Engineer: The target is a DUF3887 domain-containing protein from Cyanophyceae: MGLASVGLFNLMPLAPAYAQTETQTNLRPAVQTEGDRLLLLSLLESTLIAVNNANLTGNYSVLKELASPTFQARFSLTNLADVFAPMRRRDSNIAVITQLEPVFSEQPTLDEQGILRMRGAFPTNPNTVFNLAYEQINGRYRLIALYVDVSPEEQ

The starting design is a 74-residue minibinder: SKYSFFIALAGDLVDIDDFLKDAVKSAKKELGKDGKVSDKVFDAAFKEAKKMLKNGKPSLTSDEFDDIIEKAKN

Predicted structure:
Amino acid sequence: MGLASVGLFNLMPLAPAYAQTETQTNLRPAVQTEGDRLLLLSLLESTLIAVNNANLTGNYSVLKELASPTFQARFSLTNLADVFAPMRRRDSNIAVITQLEPVFSEQPTLDEQGILRMRGAFPTNPNTVFNLAYEQINGRYRLIALYVDVSPEEQ
Amino acid sequence: SKYSFFIALAGDLVDIDDFLKDAVKSAKKELGKDGKVSDKVFDAAFKEAKKMLKNGKPSLTSDEFDDIIEKAKN
């Protein structure tokens, strides 16, 4: 009975002695309304623009402040600048993403811990490939993982 | 290397494999053409990079991944 599924969700797994599930078995879509979509697109763009602005100015403080406390503890501003050196050497300015729609490689998801994942690319030249993860702290998404790829396309 | 990516990770809340799959895909576009680097070498580099990230390394750049690949070729 579909309407009773909420009650089963609240009871914990029915077979606890054998319950060993992977986190991914409880993934759900992060976008259920247009408001969700606008929020997530805004978050995605603000994160990548913070990266782009940091690369253009040498100032990584905004990017670091957008991140979770754990991320901030693991990365000094110097460490962040070093991480982005390959991207800076490409002389890539990805600001054009503000005029483009991303193509998600999978729908944005939330897991049991409320971790948001957004993975895909903007059709820049070269493509800007992203894989981003966020946790929620006090109602705000805070960056915990960042993958960006601006590799040239090869024939 | 011409490929350019980076990974920065905080804590154990994310699946490292998903990020490394993206890194390998990026490296294969440059290094996998004409059979110069085999799938076995990419698999070995994946496992080594995963071990480093699980052991507390907070990030991996394409320069560092290139070094791991070169080491795995021998």
């Amino acid at each position: 009975m579909g309407l009773a599924s909420v009650g089963l969700f609240n009871l914990m797994p029915l077979a606890p002695a054998y319950a060993q599930t992977e986190t991914q078995t409880n993934l759900r879509p992060a976008v259920q309304t247009e408001g969700d979509r606008l929020l997530l697109l805004s978050l995605l763009e603000s994160t990548l623009i913070a990266v782009n602005n940091a690369n253009l100015t040498g100032n990584y403080s905004v990017l670091k402040e957008l991140a979770s406390p754990t991320f901030q503890a693991r990365f000094s501003l110097t460490n962040l600048a070093d991480v982005f050196a390959p991207m800076r050497r490409r002389d890539s300015n990805i600001a054009v993403i503000t005029q483009l729609e991303p193509v998600f490689s999978e729908q944005p998801t939330l897991d049991e811990q409320g971790i948001l994942r957004m993975r895909g690319a903007f059709p820049t030249n070269p493509n800007t490939v992203f894989n981003l993860a966020y946790e929620q702290i006090n109602g705000r998404y805070r960056l915990i993982a960042l993958y960006v790829d601006v590799s040239p396309e090869e024939q | 290397s011409k490929y350019s990516f980076f990974i920065a990770l905080a804590g154990d809340l994310v699946d490292i494999d998903d990020f490394l799959k993206d890194a390998v895909k990026s490296a294969k576009k440059e290094l996998g053409k004409d059979g110069k680097v085999s799938d076995k070498v990419f698999d070995a580099a994946f496992k080594e990079a995963k071990k480093m990230l699980k052991n507390g390394k907070p990030s991996l750049t394409s320069d560092e991944f290139d070094d791991i690949i070169e080491k795995a070729k021998n």

How does it sit?

Analyst: All structures and binding changes here are computed, not measured. The binder's first strand pairs with the target strand running from I144 to D149, placing binder F6 and A8 against a hydrophobic patch that includes target F71, F75, V83 and F84. The binder's first helix covers target Y147 and forms salt bridges with target R117 and R119.

Engineer: What does F6Y do? Binder F6 lies against target V83, F84, M87, L146 and V148.

Analyst: It comes out ahead in the prediction and becomes the running best. The ring keeps much of its hydrophobic seat and adds hydrogen bonds to target R90 and the backbone of target M87. The hydroxyl probably suits this polar rim of the patch.

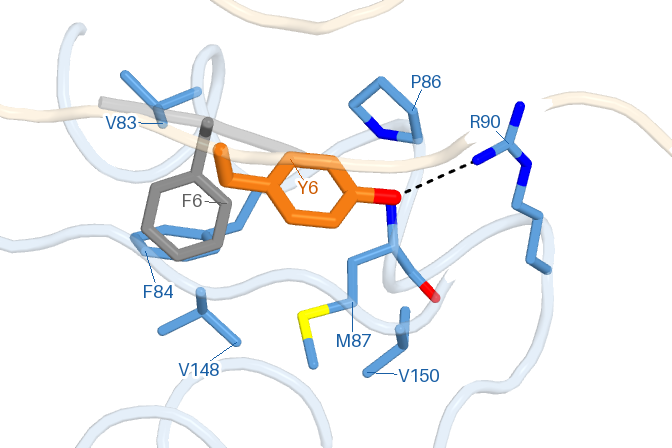
F6Y beside target V83, F84, M87 and R90, with the old side chain gray, the new one orange and target residues blue. Throughout, dashed lines are the polar contacts of just the one model drawn; only those that persist from model to model count as bonds in the text.

Engineer: On that design, what about Y6W/S26E/P58M? Binder Y6 makes those hydrogen bonds, S26 bonds to target D149 and S151, and P58 touches target F75.

Analyst: The prediction puts it far behind. Binder W6 loses the bonds to target M87 and R90, and E26 brings negative charge near target D149. Either could outweigh M58's added contact with target R74.

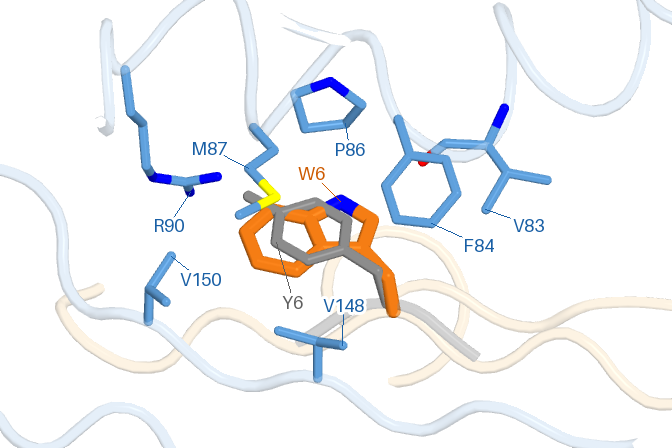
Y6W near target V83, M87 and R90.

Engineer: And F5L? Binder F5, in the first strand, rests on target Y147 and D149.

Analyst: It falls far behind the running best. Leucine keeps only target Y147, and binder S4 loses its backbone bond to target V150. A broad ring may steady this end of the strand.

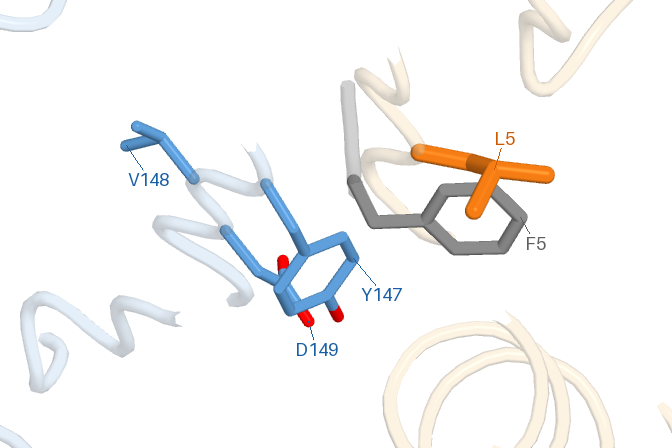
F5L beside target Y147 and D149.

Engineer: How does S26Y fare alone, replacing the helix serine bonded to target D149 and S151?

Analyst: Far behind in the prediction. Tyrosine leans on target S151 but makes neither bond, suggesting that this spot suits a short polar side chain.

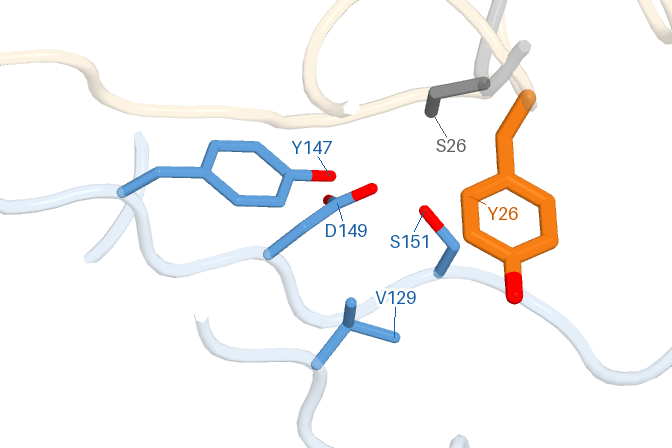
S26Y near target D149 and S151.

Engineer: What about A23F? This helix alanine only grazes target Y147.

Analyst: That design also trails by a wide margin. The ring reaches target Y147, but binder F5 loses that partner and S4 lets go of target V150. The added bulk seems to displace the binder's strand.

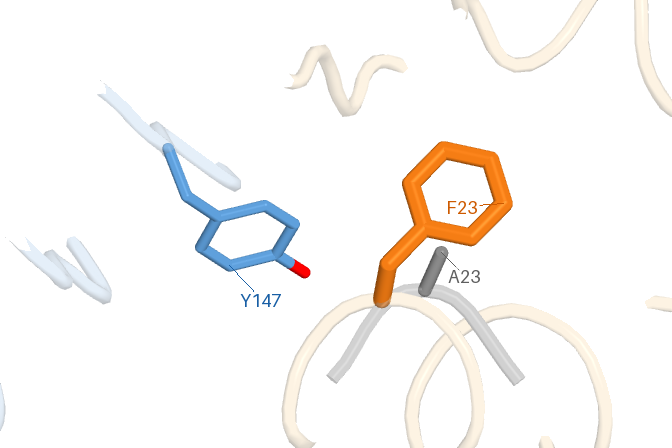
A23F beside target Y147.

Engineer: Consider A8Y/S26A/K29N. Binder A8 touches target F71 and F75 and pairs with target L146, S26 has its hydrogen bonds, and K29 skims target E154.

Analyst: It comes out far behind. Binder Y8 loses the backbone pairing and hardly meets the patch, A26 has no hydroxyl for bonding, and N29 stays peripheral. The first two changes are plausible causes, but neither is isolated.

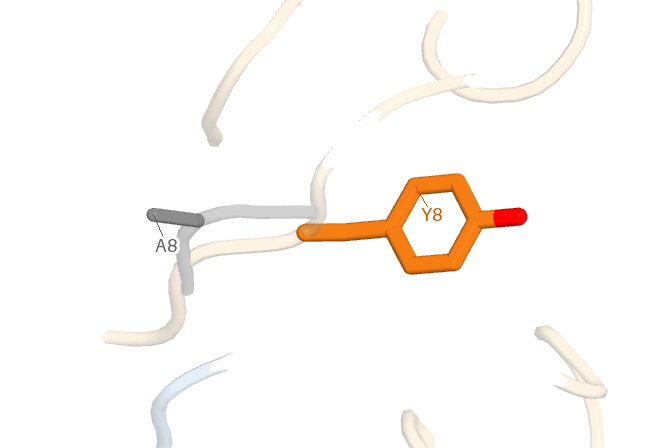
A8Y, with the old binder overlaid on the new pose and no target residue near enough to show.

Engineer: And F19L? This helix ring covers target R117, N131, A145 and Y147.

Analyst: The prediction is about level, so the running best stays. Leucine retains only target N131, which suggests the ring's wider contacts add little.

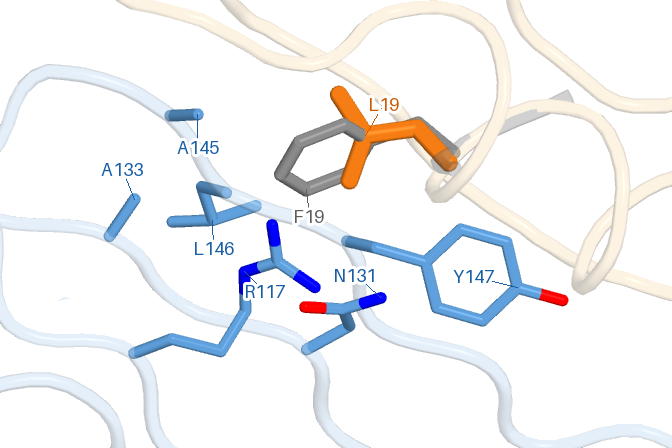
F19L among target R117, N131, A145 and Y147.

Engineer: What of Y6W/V14I/D22I? Binder Y6 bonds to target M87 and R90, and loop residue V14 has no stable partner. D22 forms a salt bridge with target R119 and hydrogen bonds with target N131 and Y147.

Analyst: It lands far behind. Binder I14 gains target A133, I144 and A145, but W6 nearly leaves the patch and I22 keeps its neighbors without the bonds. Extra hydrophobic contact apparently cannot offset those losses.

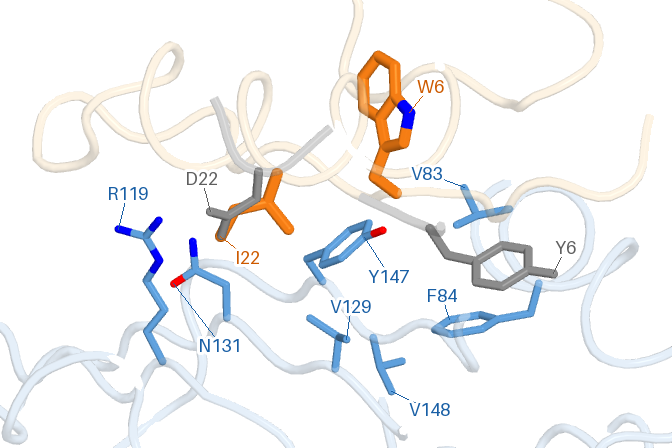
Y6W and D22I with target V83, F84, R119, N131 and Y147.

Engineer: How about I7V/L9E/G56N? Binder strand residues I7 and L9 touch target Y147 and A145 respectively, and the G56 backbone bonds to target R74.

Analyst: This one is predicted far behind. Binder V7 moves to target L146, E9 and N56 make only glancing contact, and S4 loses target V150 and S151. The strand seems to sit less well, though no single substitution can be blamed.

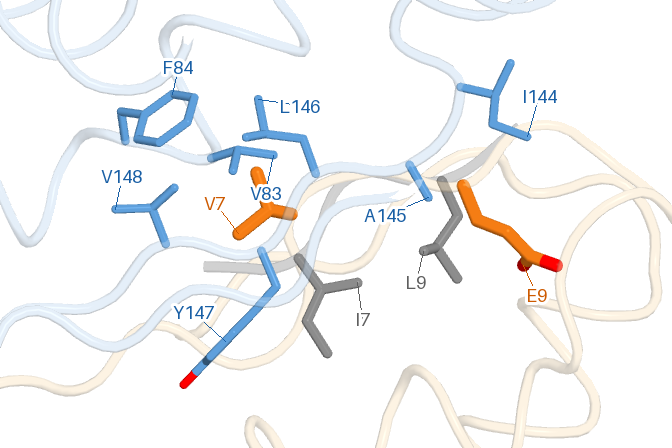
L9E and I7V near target I144, A145, L146 and Y147.

Engineer: What does D22F do alone, replacing the aspartate paired with target R119?

Analyst: It drops far behind in the prediction. The ring touches target R119, V129, N131 and Y147, but the salt bridge and hydrogen bonds disappear, as do those of binder S26. This site probably needs precise polar pairing more than bulk.

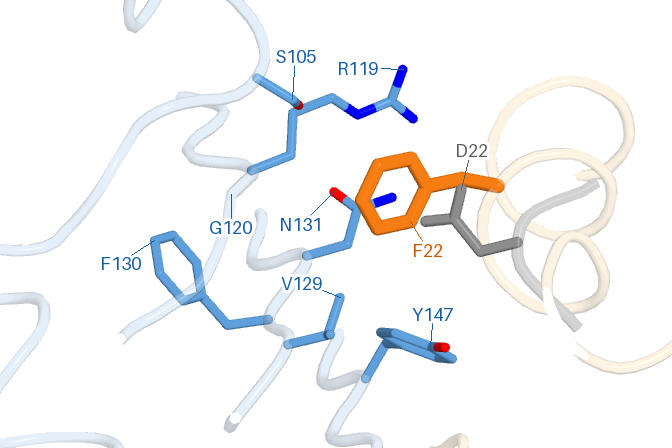
D22F among target R119, V129, N131 and Y147.

Engineer: And A23N, at the alanine just brushing target Y147?

Analyst: Far behind the running best. Asparagine makes no firmer contact, while binder S4 loses target V150 and S151. As with phenylalanine, there may be little room beyond alanine.

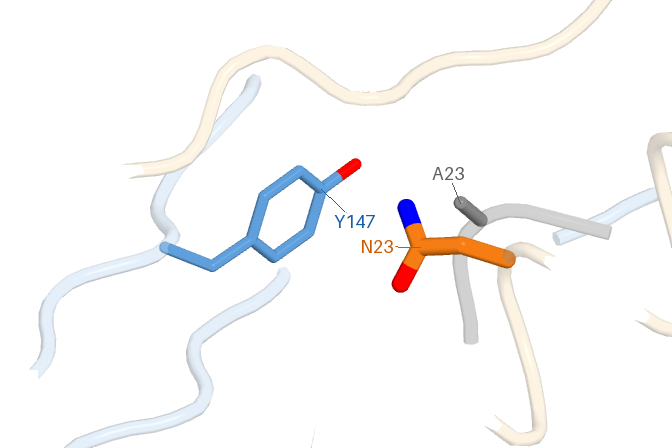
A23N beside target Y147.

Engineer: What happens with A8R, where the binder's alanine faces target F71 and F75?

Analyst: The prediction places it far behind. The binder repositions, and the arginine loses both rings and the pairing with target L146. A long, charged side chain is probably ill suited to this hydrophobic site.

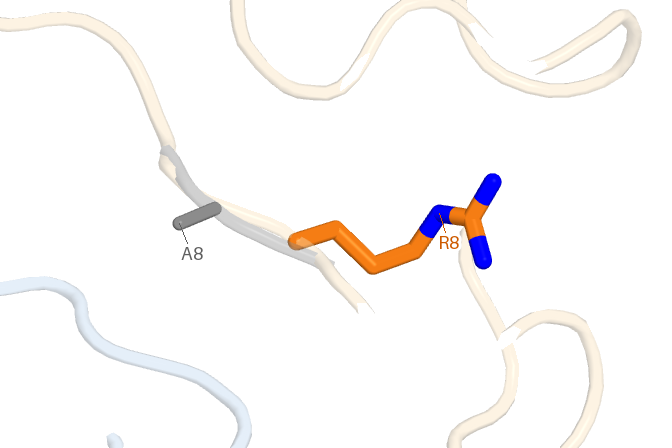
A8R, with the old binder overlaid on the new pose and no target residue close enough to draw.

Engineer: And K2Q? This lysine near the binder's N-terminus only skims target P152.

Analyst: It comes out roughly even and is not kept. Glutamine settles against target P152, but that peripheral contact seems to matter little.

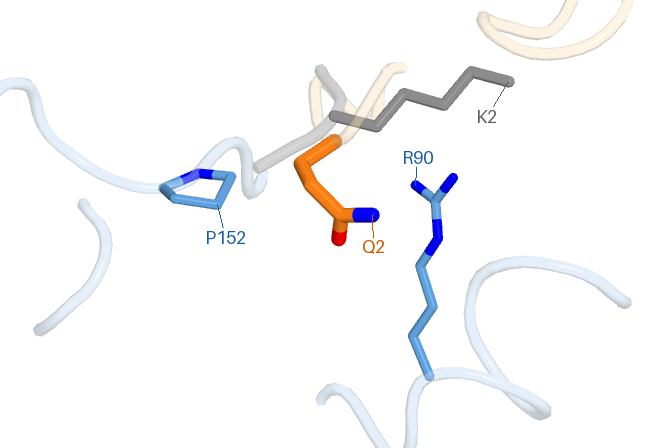
K2Q near target R90 and P152.

Engineer: What about A8Y/D22E/S59Q? Binder A8 meets target F71 and F75, D22 pairs with target R119, and S59, in the second strand, touches target F75.

Analyst: It ends up far behind. Binder Y8 touches both rings but loses the backbone bond to target L146. E22 keeps the salt bridge, and Q59 moves to target N79. Disrupted strand pairing is a plausible cause, since both A8Y designs show it.

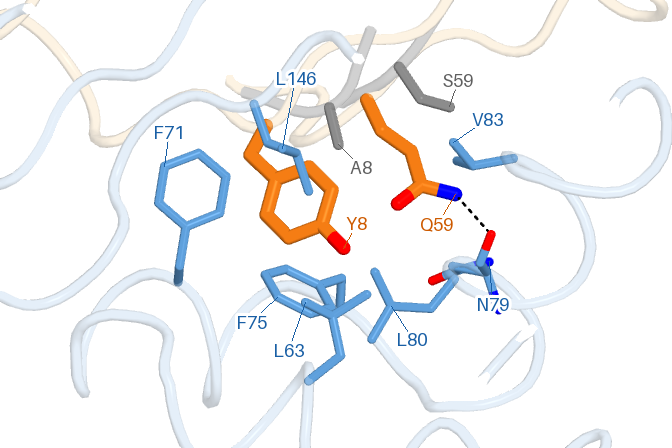
A8Y and S59Q near target F71, F75, N79 and L146.

Engineer: How does A8L/L9Y/E30F do? Binder A8 faces the same rings, L9 touches target A145, and helix residue E30 has no lasting contact.

Analyst: It comes out ahead in the prediction and is the new running best. Binder L8 keeps the strand pairing and extends its contacts to target L80, V83, F84 and L146. F30 lies against target S151, P152 and E154, while Y9 makes only light contact. Leucine plausibly fills space that alanine leaves empty without prying the strands apart, but F30 or Y9 may also contribute.

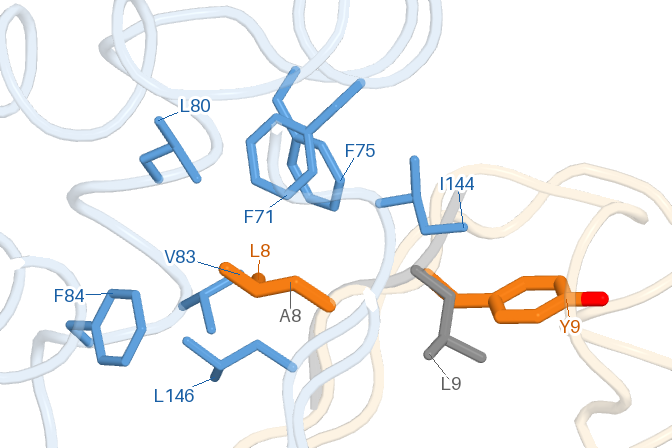
A8L and L9Y with target F71, F75, L80, V83, F84 and L146.

Engineer: What does F19L do on this new design, where the ring also touches target L146?

Analyst: It is again about level, and is not carried forward. Leucine keeps only target N131, while binder V14 picks up target A133 and A145, perhaps compensating.

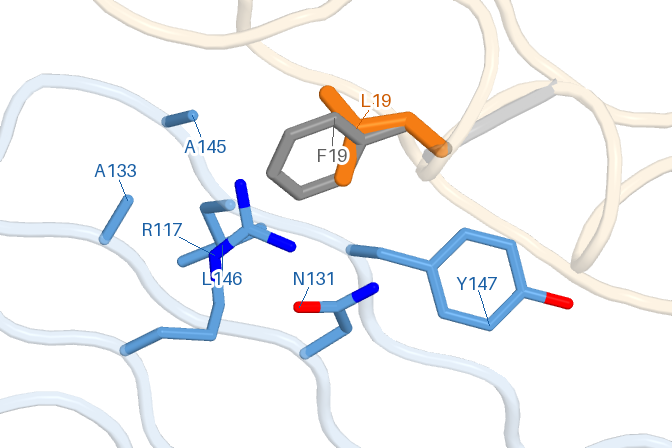
F19L near target N131, A133, A145 and L146.

Engineer: And D18F? This helix aspartate forms a salt bridge with target R117.

Analyst: The prediction is essentially unchanged, so the running best holds. The ring lies against target R117, and its backbone bonds to target N131. Those contacts may make up for the lost salt bridge.

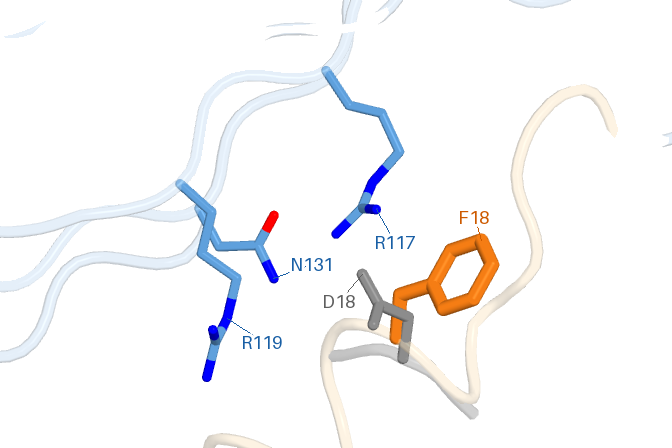
D18F near target R117, R119 and N131.

Engineer: What about S4N/D22T/K57F? Binder S4 bonds to target R90, V150 and S151, D22 to target R119, N131 and Y147, and loop residue K57 brushes target R74.

Analyst: It comes out far behind. The binder moves, N4 makes only faint contact, and neither T22 nor F57 finds a stable partner. Losing polar anchors on both strand and helix is the likely reason, though their shares are unknown.

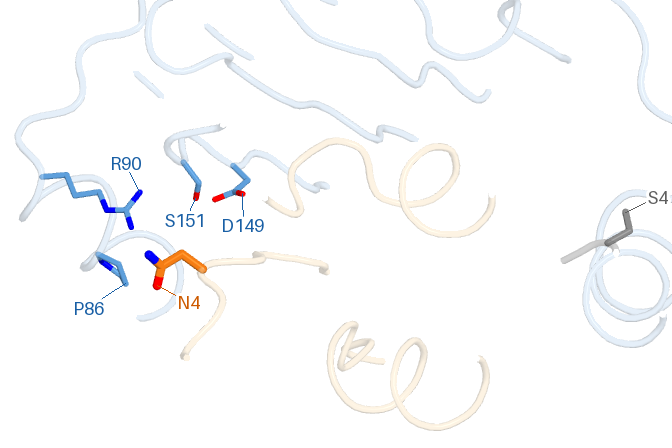
S4N near target P86, R90, D149 and S151, with the old binder overlaid on the new pose.

Engineer: Which design is best overall?

Analyst: The one carrying F6Y/A8L/L9Y/E30F, which is predicted far ahead of the start, with a confidently modelled interface: SKYSFYILYAGDLVDIDDFLKDAVKSAKKFLGKDGKVSDKVFDAAFKEAKKMLKNGKPSLTSDEFDDIIEKAKN

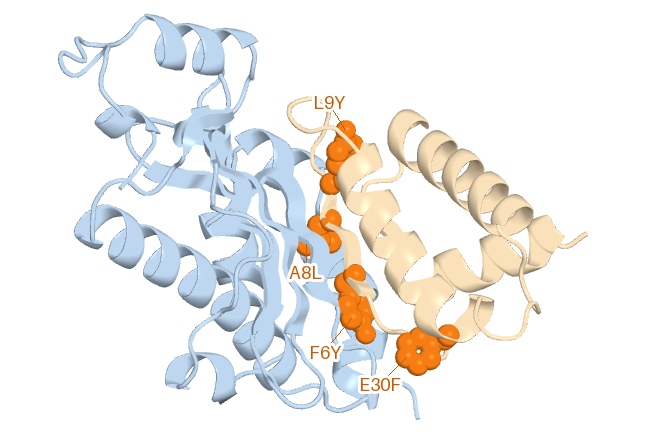
The final complex, with the target pale blue, the binder pale orange and the changed side chains as orange spheres.

Engineer: What does this target want from a binder?

Analyst: The predictions favor an intact strand pairing along target I144 to V150. On the binder's strand, they favor phenylalanine at 5 and tyrosine at 6, which combines hydrophobic contact with hydrogen bonds. Leucine at 8 fills the patch around target F71 and F84, and phenylalanine at 30 covers target P152, though these appear only together and with Y9.

On the binder's helix, they favor aspartate at 22 facing target R119, alanine at 23, and serine at 26 beside target D149. Binder positions 2, 18 and 19 tolerate the substitutions tried.

They disfavor arginine at binder position 8, larger residues at 23, and aromatic rings at 22 or 26. Designs with tryptophan at 6 or tyrosine at 8 also trail, always alongside other substitutions. Added contact is not predicted to pay when it costs the strand pairing or the bonds at 22 and 26.